# Fitting a minibinder to a response regulatory domain

The binder covers a patch of helices and loops where hydrophobic side chains lie among acidic and basic ones. This surface belongs to a response regulatory domain-containing protein from Cytophagales. Every structure and binding effect described here comes from computation, not from experiment.

Target sequence: MSSKILIVEDDVVFCKLLTRFLSKNNFEVMDAQNGKDALELMDLNNFGQAILDYRLPDMNGVEILKKLKFKNPETKVLLITRFGDEEVAAEAKSAGADAFIAKPIDPDDLLKIIKSM

Starting minibinder, 69 residues: MRKLNRGERRREAAKLYRILVEILKRFGLDDDFRRRVSVDDLETLRAMVKFLTKADDDPRRLYERLRGQ

Here is the predicted structure of the unmutated complex.
């Protein structure tokens, strides 16, 4: 079974911190810093989980969420929001997001979500 | 629980910022970090340090490696 996680986050520092953290916690991780690169990875790979930032330089993270769910409805998606952005959370939930977390992200909270999704 | 005043918050943020710059240099990410993270954004700086220290068995060892440079 694939346990691959896709991370899409335009902040390259935070993206690499997430990737390193999850890899050290025994997850197989691939990352992208924009929507185009994420879509290319999705064409070549099957992901059981994804962690998506809502705001990307070239597209909205909800667009990627919808494409992931269309490809495989069982893919579990965690959307990164900003604290207090309830409209984004509602949009993501309506589009099928399985969980959300607000920046700044607590690594213990992140692990709980990833392990329970 | 002791709340930090504004001066204390600035001092703590500056400390974490310097530590993060030194760590991120090893990964070639210090220039990107300076561009993206404010020196006085204590909450973001704390979260980033926590991600790094939670990935290591001994956060004191990580800090000492930095200072030993």

Each step mutates the template, meaning the best design so far.

## F51Q/L52I

In binder helix 3, F51 nestles among the target's F14, L18, F21, I105, P107 and L110, while L52 rests on target L17. What is the predicted binding outcome of F51Q/L52I? A large reduction. The variant cannot be placed reliably on the target. Polar glutamine probably suits this oily pocket poorly, though isoleucine may contribute.

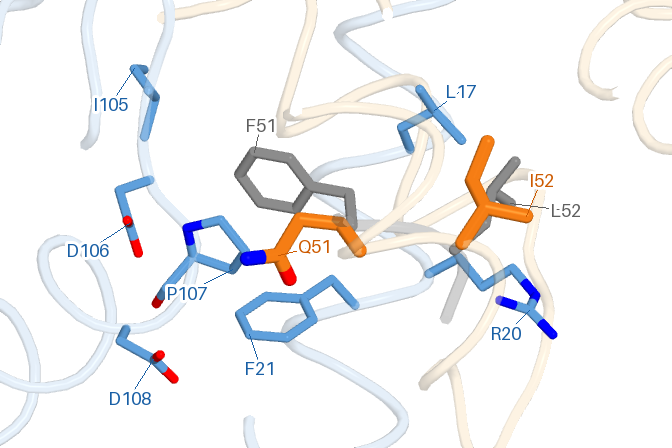
F51Q/L52I laid onto the template's pose, with old side chains gray, new ones orange, and target residues including L17, F21 and P107 blue. Dashes in these pictures mark polar contacts in a single prediction; some don't hold up in repeat predictions, and the text doesn't count them.

## A47F/F51Y

Binder A47 grazes the target's P104 and I105, a turn from the pocketed F51. Can A47F/F51Y be expected to out-bind the template? No, it falls far short, with no dependable binding arrangement. Burying tyrosine's hydroxyl may be costly, or the ring at 47 may crowd the interface.

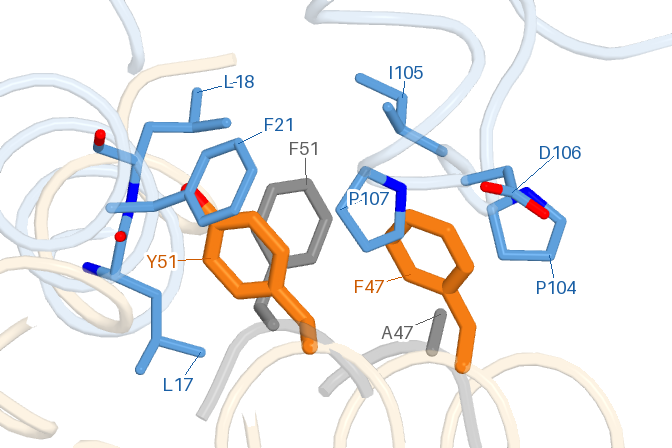
A47F/F51Y overlaid on the template's pose near target F21, P104 and I105.

## F33Y/A55V

F33, in binder helix 2, brushes target V13, and loop residue A55 leans on target F21. Is predicted binding preserved in F33Y/A55V? No, it is reduced. Y33 settles against target V13, V55's backbone hydrogen-bonds to target K24, and binder K54 reaches target F21, but binder L29 leaves target K16. These contacts, mostly gains, do not explain the decline.

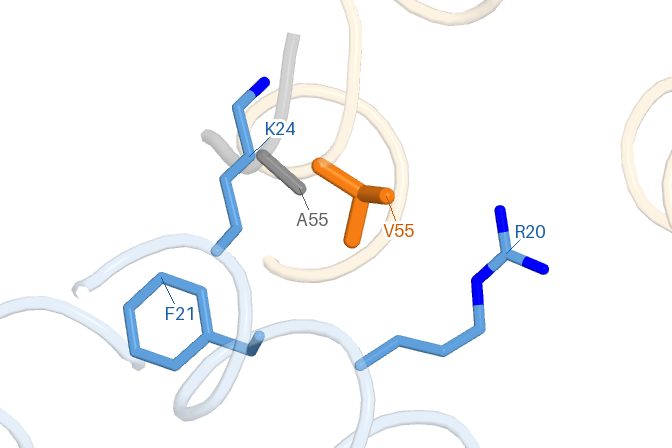
A55V beside target R20, F21 and K24.

## L20G/M48A

Binder L20, in helix 1, has no lasting target contact, whereas M48, in helix 3, lies against the target's V13 and L17. Does L20G/M48A make a weaker predicted binder? Yes, far weaker, and its position becomes uncertain. Alanine probably leaves a hydrophobic gap, and glycine may destabilize helix 1.

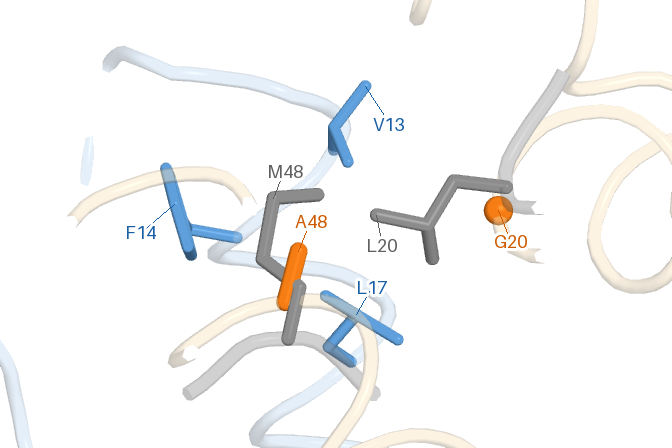
L20G/M48A with target V13, F14 and L17.

## L29K/F51M

L29, in binder helix 2, touches the target's V12, V13 and K16, while F51 occupies the pocket. Is L29K/F51M likely to harm binding? Yes, the predicted harm is large. No trustworthy complex emerges. Lysine may repel target K16, and flexible methionine may fill the pocket less well than a flat ring.

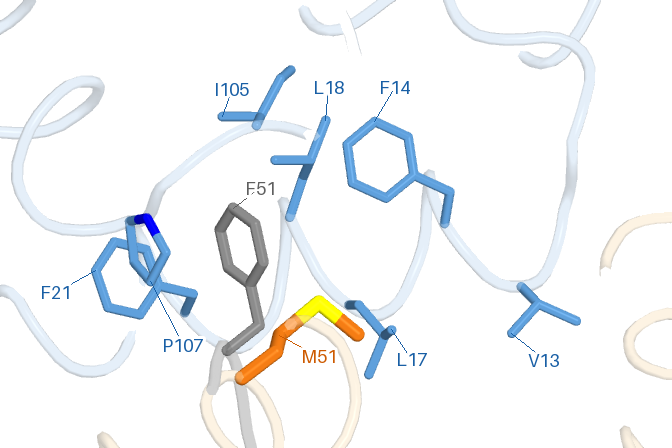
F51M laid onto the template's pose among target F14, L18, F21 and I105.

## A47G/L52Y

Binder A47 skims the target loop at P104 and I105, and L52 meets target L17. Would A47G/L52Y disrupt modelled binding? Yes, severely, leaving no clear placement. Glycine may loosen helix 3, and tyrosine may be too bulky for leucine's space.

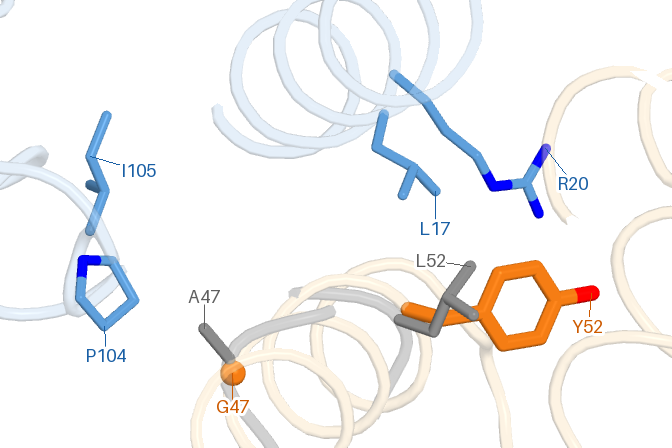
A47G/L52Y near target L17, R20, P104 and I105.

## D32L/M48R

D32, in binder helix 2, contacts target V12, and M48 covers target V13 and L17. What is the computed outcome of D32L/M48R? A steep drop in binding. The new contacts cannot be established, but arginine plausibly pays for bringing a charge onto a hydrophobic surface. D32L's share is unknown.

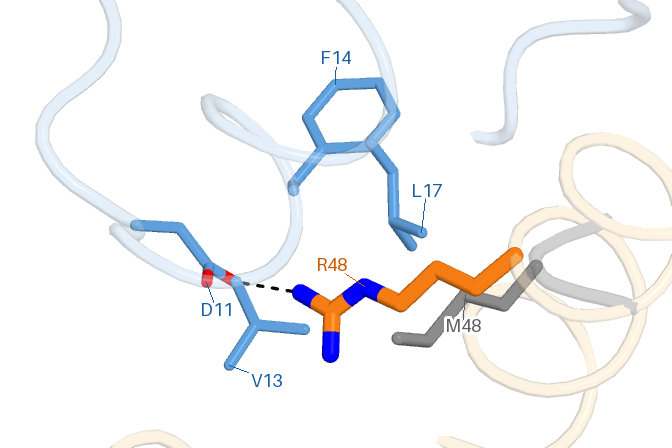
M48R beside target D11, V13, F14 and L17.

## L29M/K54L

The template is still the starting design. Its L29 lies against target V12, V13 and K16, while K54, in helix 3, touches target P107 and forms a salt bridge with target D108. Can L29M/K54L out-bind it in the prediction? Yes, it can, and it becomes the template.

M29 keeps leucine's partners, and L54 gives up the salt bridge to sit against target F21 and P107. Elsewhere, binder R36 and D57 gain salt bridges to target D10 and K24 respectively, and binder A55 meets target R20. Leucine probably extends the hydrophobic contact around F51, although neither mutation is tested alone.

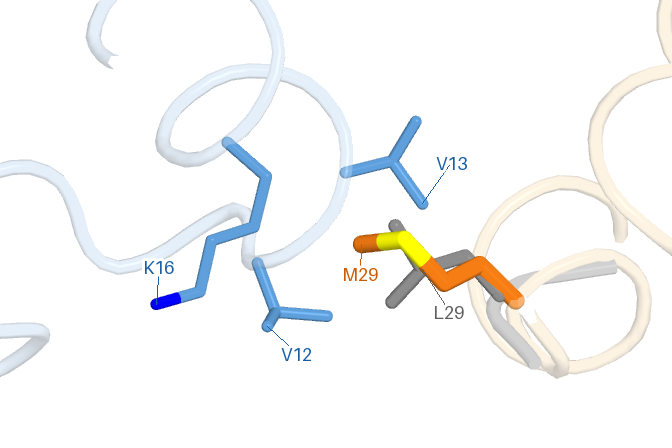
L29M with target V12, V13 and K16.

## R36A/L54A

R36, in binder helix 2, lies along the target's D10 and D11, pairing with D10's charge, and L54 covers target F21 and P107. Does computed binding survive R36A/L54A? No, it is greatly reduced, and no reliable pose remains. Alanine presumably replaces neither arginine's charge nor leucine's reach.

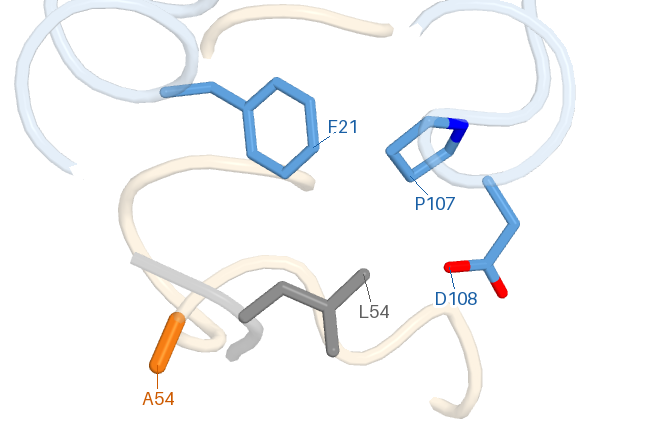
L54A overlaid on the template's pose near target F21, P107 and D108.

## F33V/A55R

Binder F33 only grazes target V13, and A55 now rests on target R20. Does F33V/A55R weaken predicted binding? Yes, greatly, and the binder has no convincing placement. Arginine may be repelled by the target's R20 and K24, while losing the ring at 33 could disturb the binder's own packing.

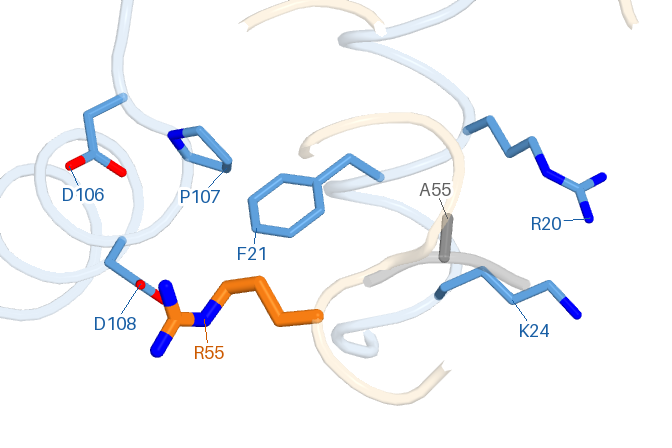
A55R laid onto the template's pose beside target R20, F21 and K24.

## M29L/R36N

Binder M29 spans target V12, V13 and K16, and R36 engages target D10 and D11. Is M29L/R36N likely to be harmful? Yes, binding is predicted to fall. L29 retains only target K16 and N36 only target D11, although binder A55 gains target K24. Removing a positive charge beside that acidic loop is a plausible cause.

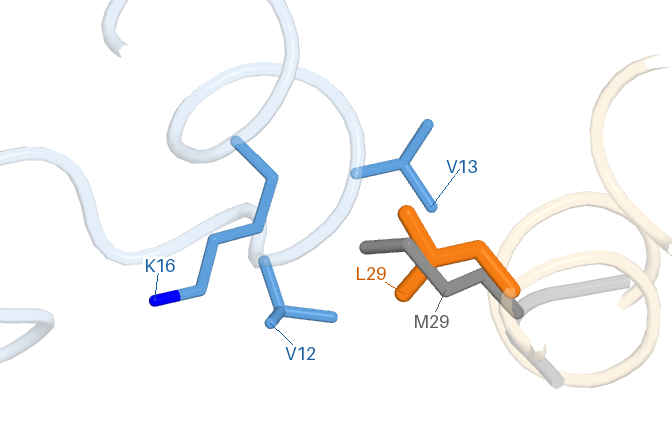
M29L near target V12, V13 and K16.

## E43Y/L54V

E43, in binder helix 3, just reaches target P104, while L54 sits on target F21 and P107. Would E43Y/L54V disrupt binding? Yes, a large loss is predicted. Y43 still only brushes P104, and V54 keeps F21 but loses P107. Valine may be too short to span them, and it is less suited to a helix.

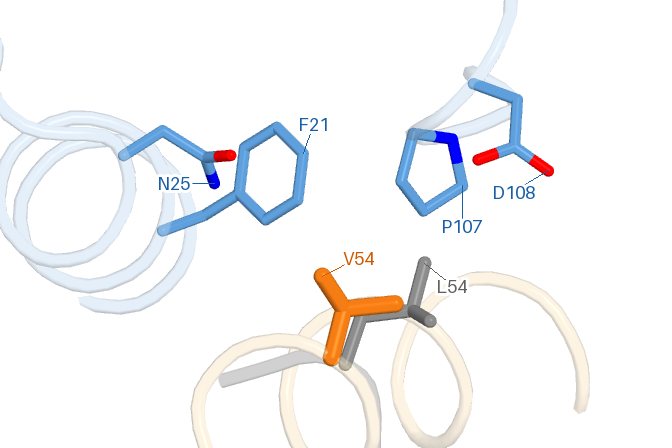
L54V with target F21, N25, P107 and D108.

## P59I/E64R

Neither P59 nor E64, both in binder helix 4, contacts the target consistently. What is the predicted outcome of P59I/E64R? An improvement, and both mutations are carried forward.

I59 grazes target R20, and R64 has no steady partner. The larger changes lie elsewhere: binder F27 meets target R20, and binder D56 forms salt bridges with target R20 and K24. Meanwhile binder L24 leaves target V13, M29 leaves target V12, and R36 loses its bridge to target D10. Replacing rigid proline may let the neighbouring loop reposition, though the charge reversal at 64 could also matter.

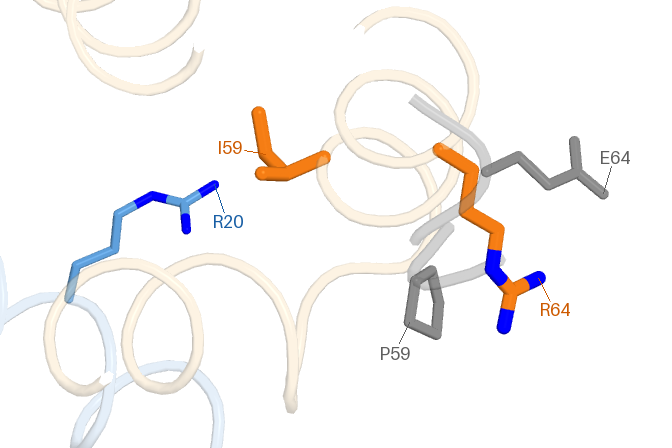
P59I/E64R near target R20, with the old binder laid onto the new pose.

## M29L/E43D

Binder M29 now rests only on target K16, and E43 skims target P104. Can M29L/E43D out-bind this template? Yes, it is predicted to, and it takes over as template. L29 and D43 make the same contacts as their predecessors, so the contacts leave the gain unexplained. M29L earlier accompanied a loss, but with another partner mutation and another template.

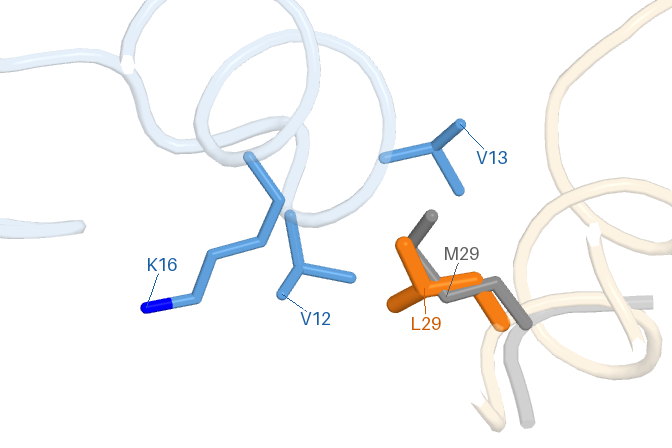
M29L beside target V12, V13 and K16.

## E22R/R60A

Binder E22, in helix 1, and R60, in helix 4, have no persistent target contacts. Is modelled binding preserved in E22R/R60A? Yes, essentially, and the template stays as it is. Neither new side chain engages the target, which probably explains the tie.

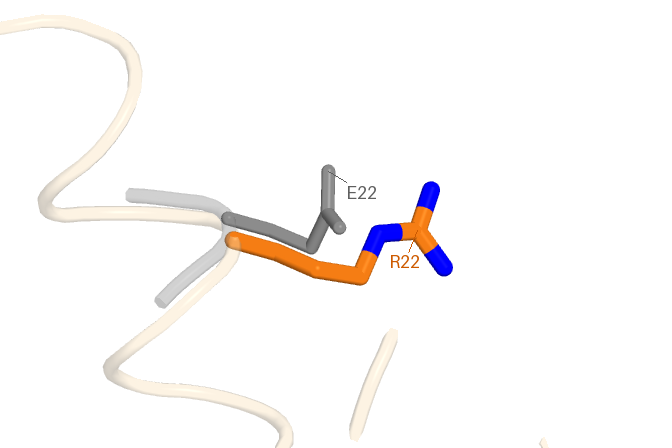
E22R, with no target residue close enough to draw.

## A47W/L52V

Binder A47 lightly touches target P104, I105 and P107, and L52 presses on target L17. Does A47W/L52V make a weaker binder? Yes, according to the prediction. W47 lies against target F14 and P104 and hydrogen-bonds to the backbone of target I105. However, V52 scarcely reaches L17, and binder A55 loses target K24. Those losses, or the cost of accommodating tryptophan, may outweigh the added contacts.

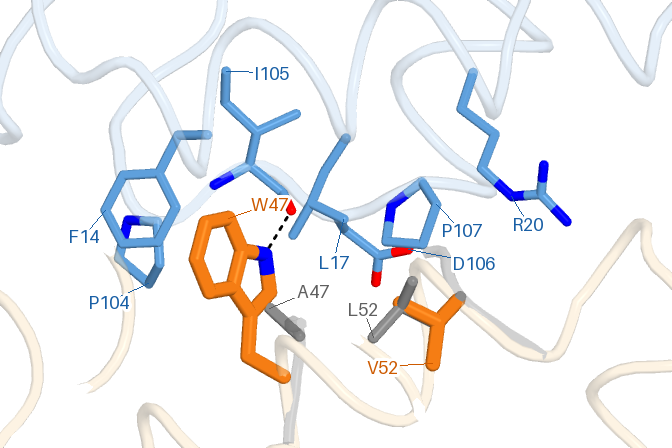
A47W/L52V among target F14, L17, P104 and I105.

## A47G/L52I

The template still has A47 near target P104, I105 and P107, and L52 on target L17. Is A47G/L52I likely to hurt binding? Yes, a large loss is expected. G47 grazes only P104, and I52 keeps L17. Binder M48 gains target V13, but K50 loses its salt bridge to target D106, and D56 its packing against target R20. Glycine and isoleucine both favor helices less than the residues they replace, so helix 3 may be unsettled.

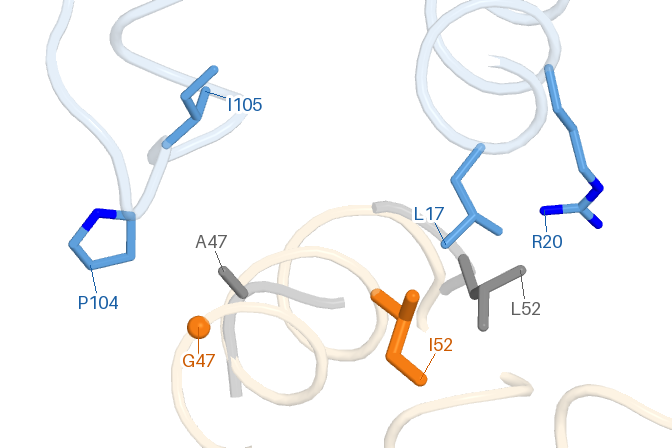
A47G/L52I with target L17, R20, P104 and I105.

## What this target wants from a binder

The best design comes from the M29L/E43D step and is predicted to bind far better than the start. With leucine restored at 29, its net mutations are E43D/K54L/P59I/E64R.

Final sequence: MRKLNRGERRREAAKLYRILVEILKRFGLDDDFRRRVSVDDLDTLRAMVKFLTLADDDIRRLYRRLRGQ

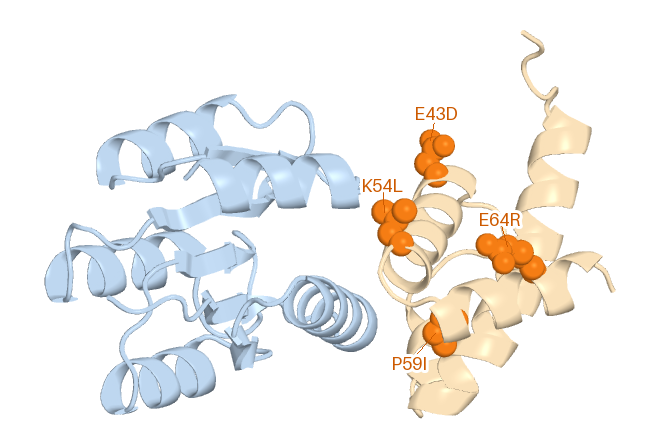
The final complex, with the target pale blue, the binder pale orange and side chains that differ from the start as orange spheres.

The predictions favor a hydrophobic face on binder helix 3: phenylalanine at 51 in the pocket of target F14, L18, F21, I105, P107 and L110, methionine at 48 and leucine at 52 on target L17, and leucine at 54 across target F21 and P107.

Around that face, they favor complementary charges. Binder R36 pairs with target D11, K50 with target D106 and D108, and D56 with target R20 and K24. Binder F27, L29, D32 and A55 add packing against target R20, K16, V12 and K24 respectively.

Because mutations come in pairs, advice on single positions is inference. With that caution, the predictions favor keeping alanine at 47 and 55, and avoiding replacements for F51, shorter or beta-branched side chains on the hydrophobic face, glycine within helices, loss of the charge at 36, and new positive charges at 29, 48 or 55.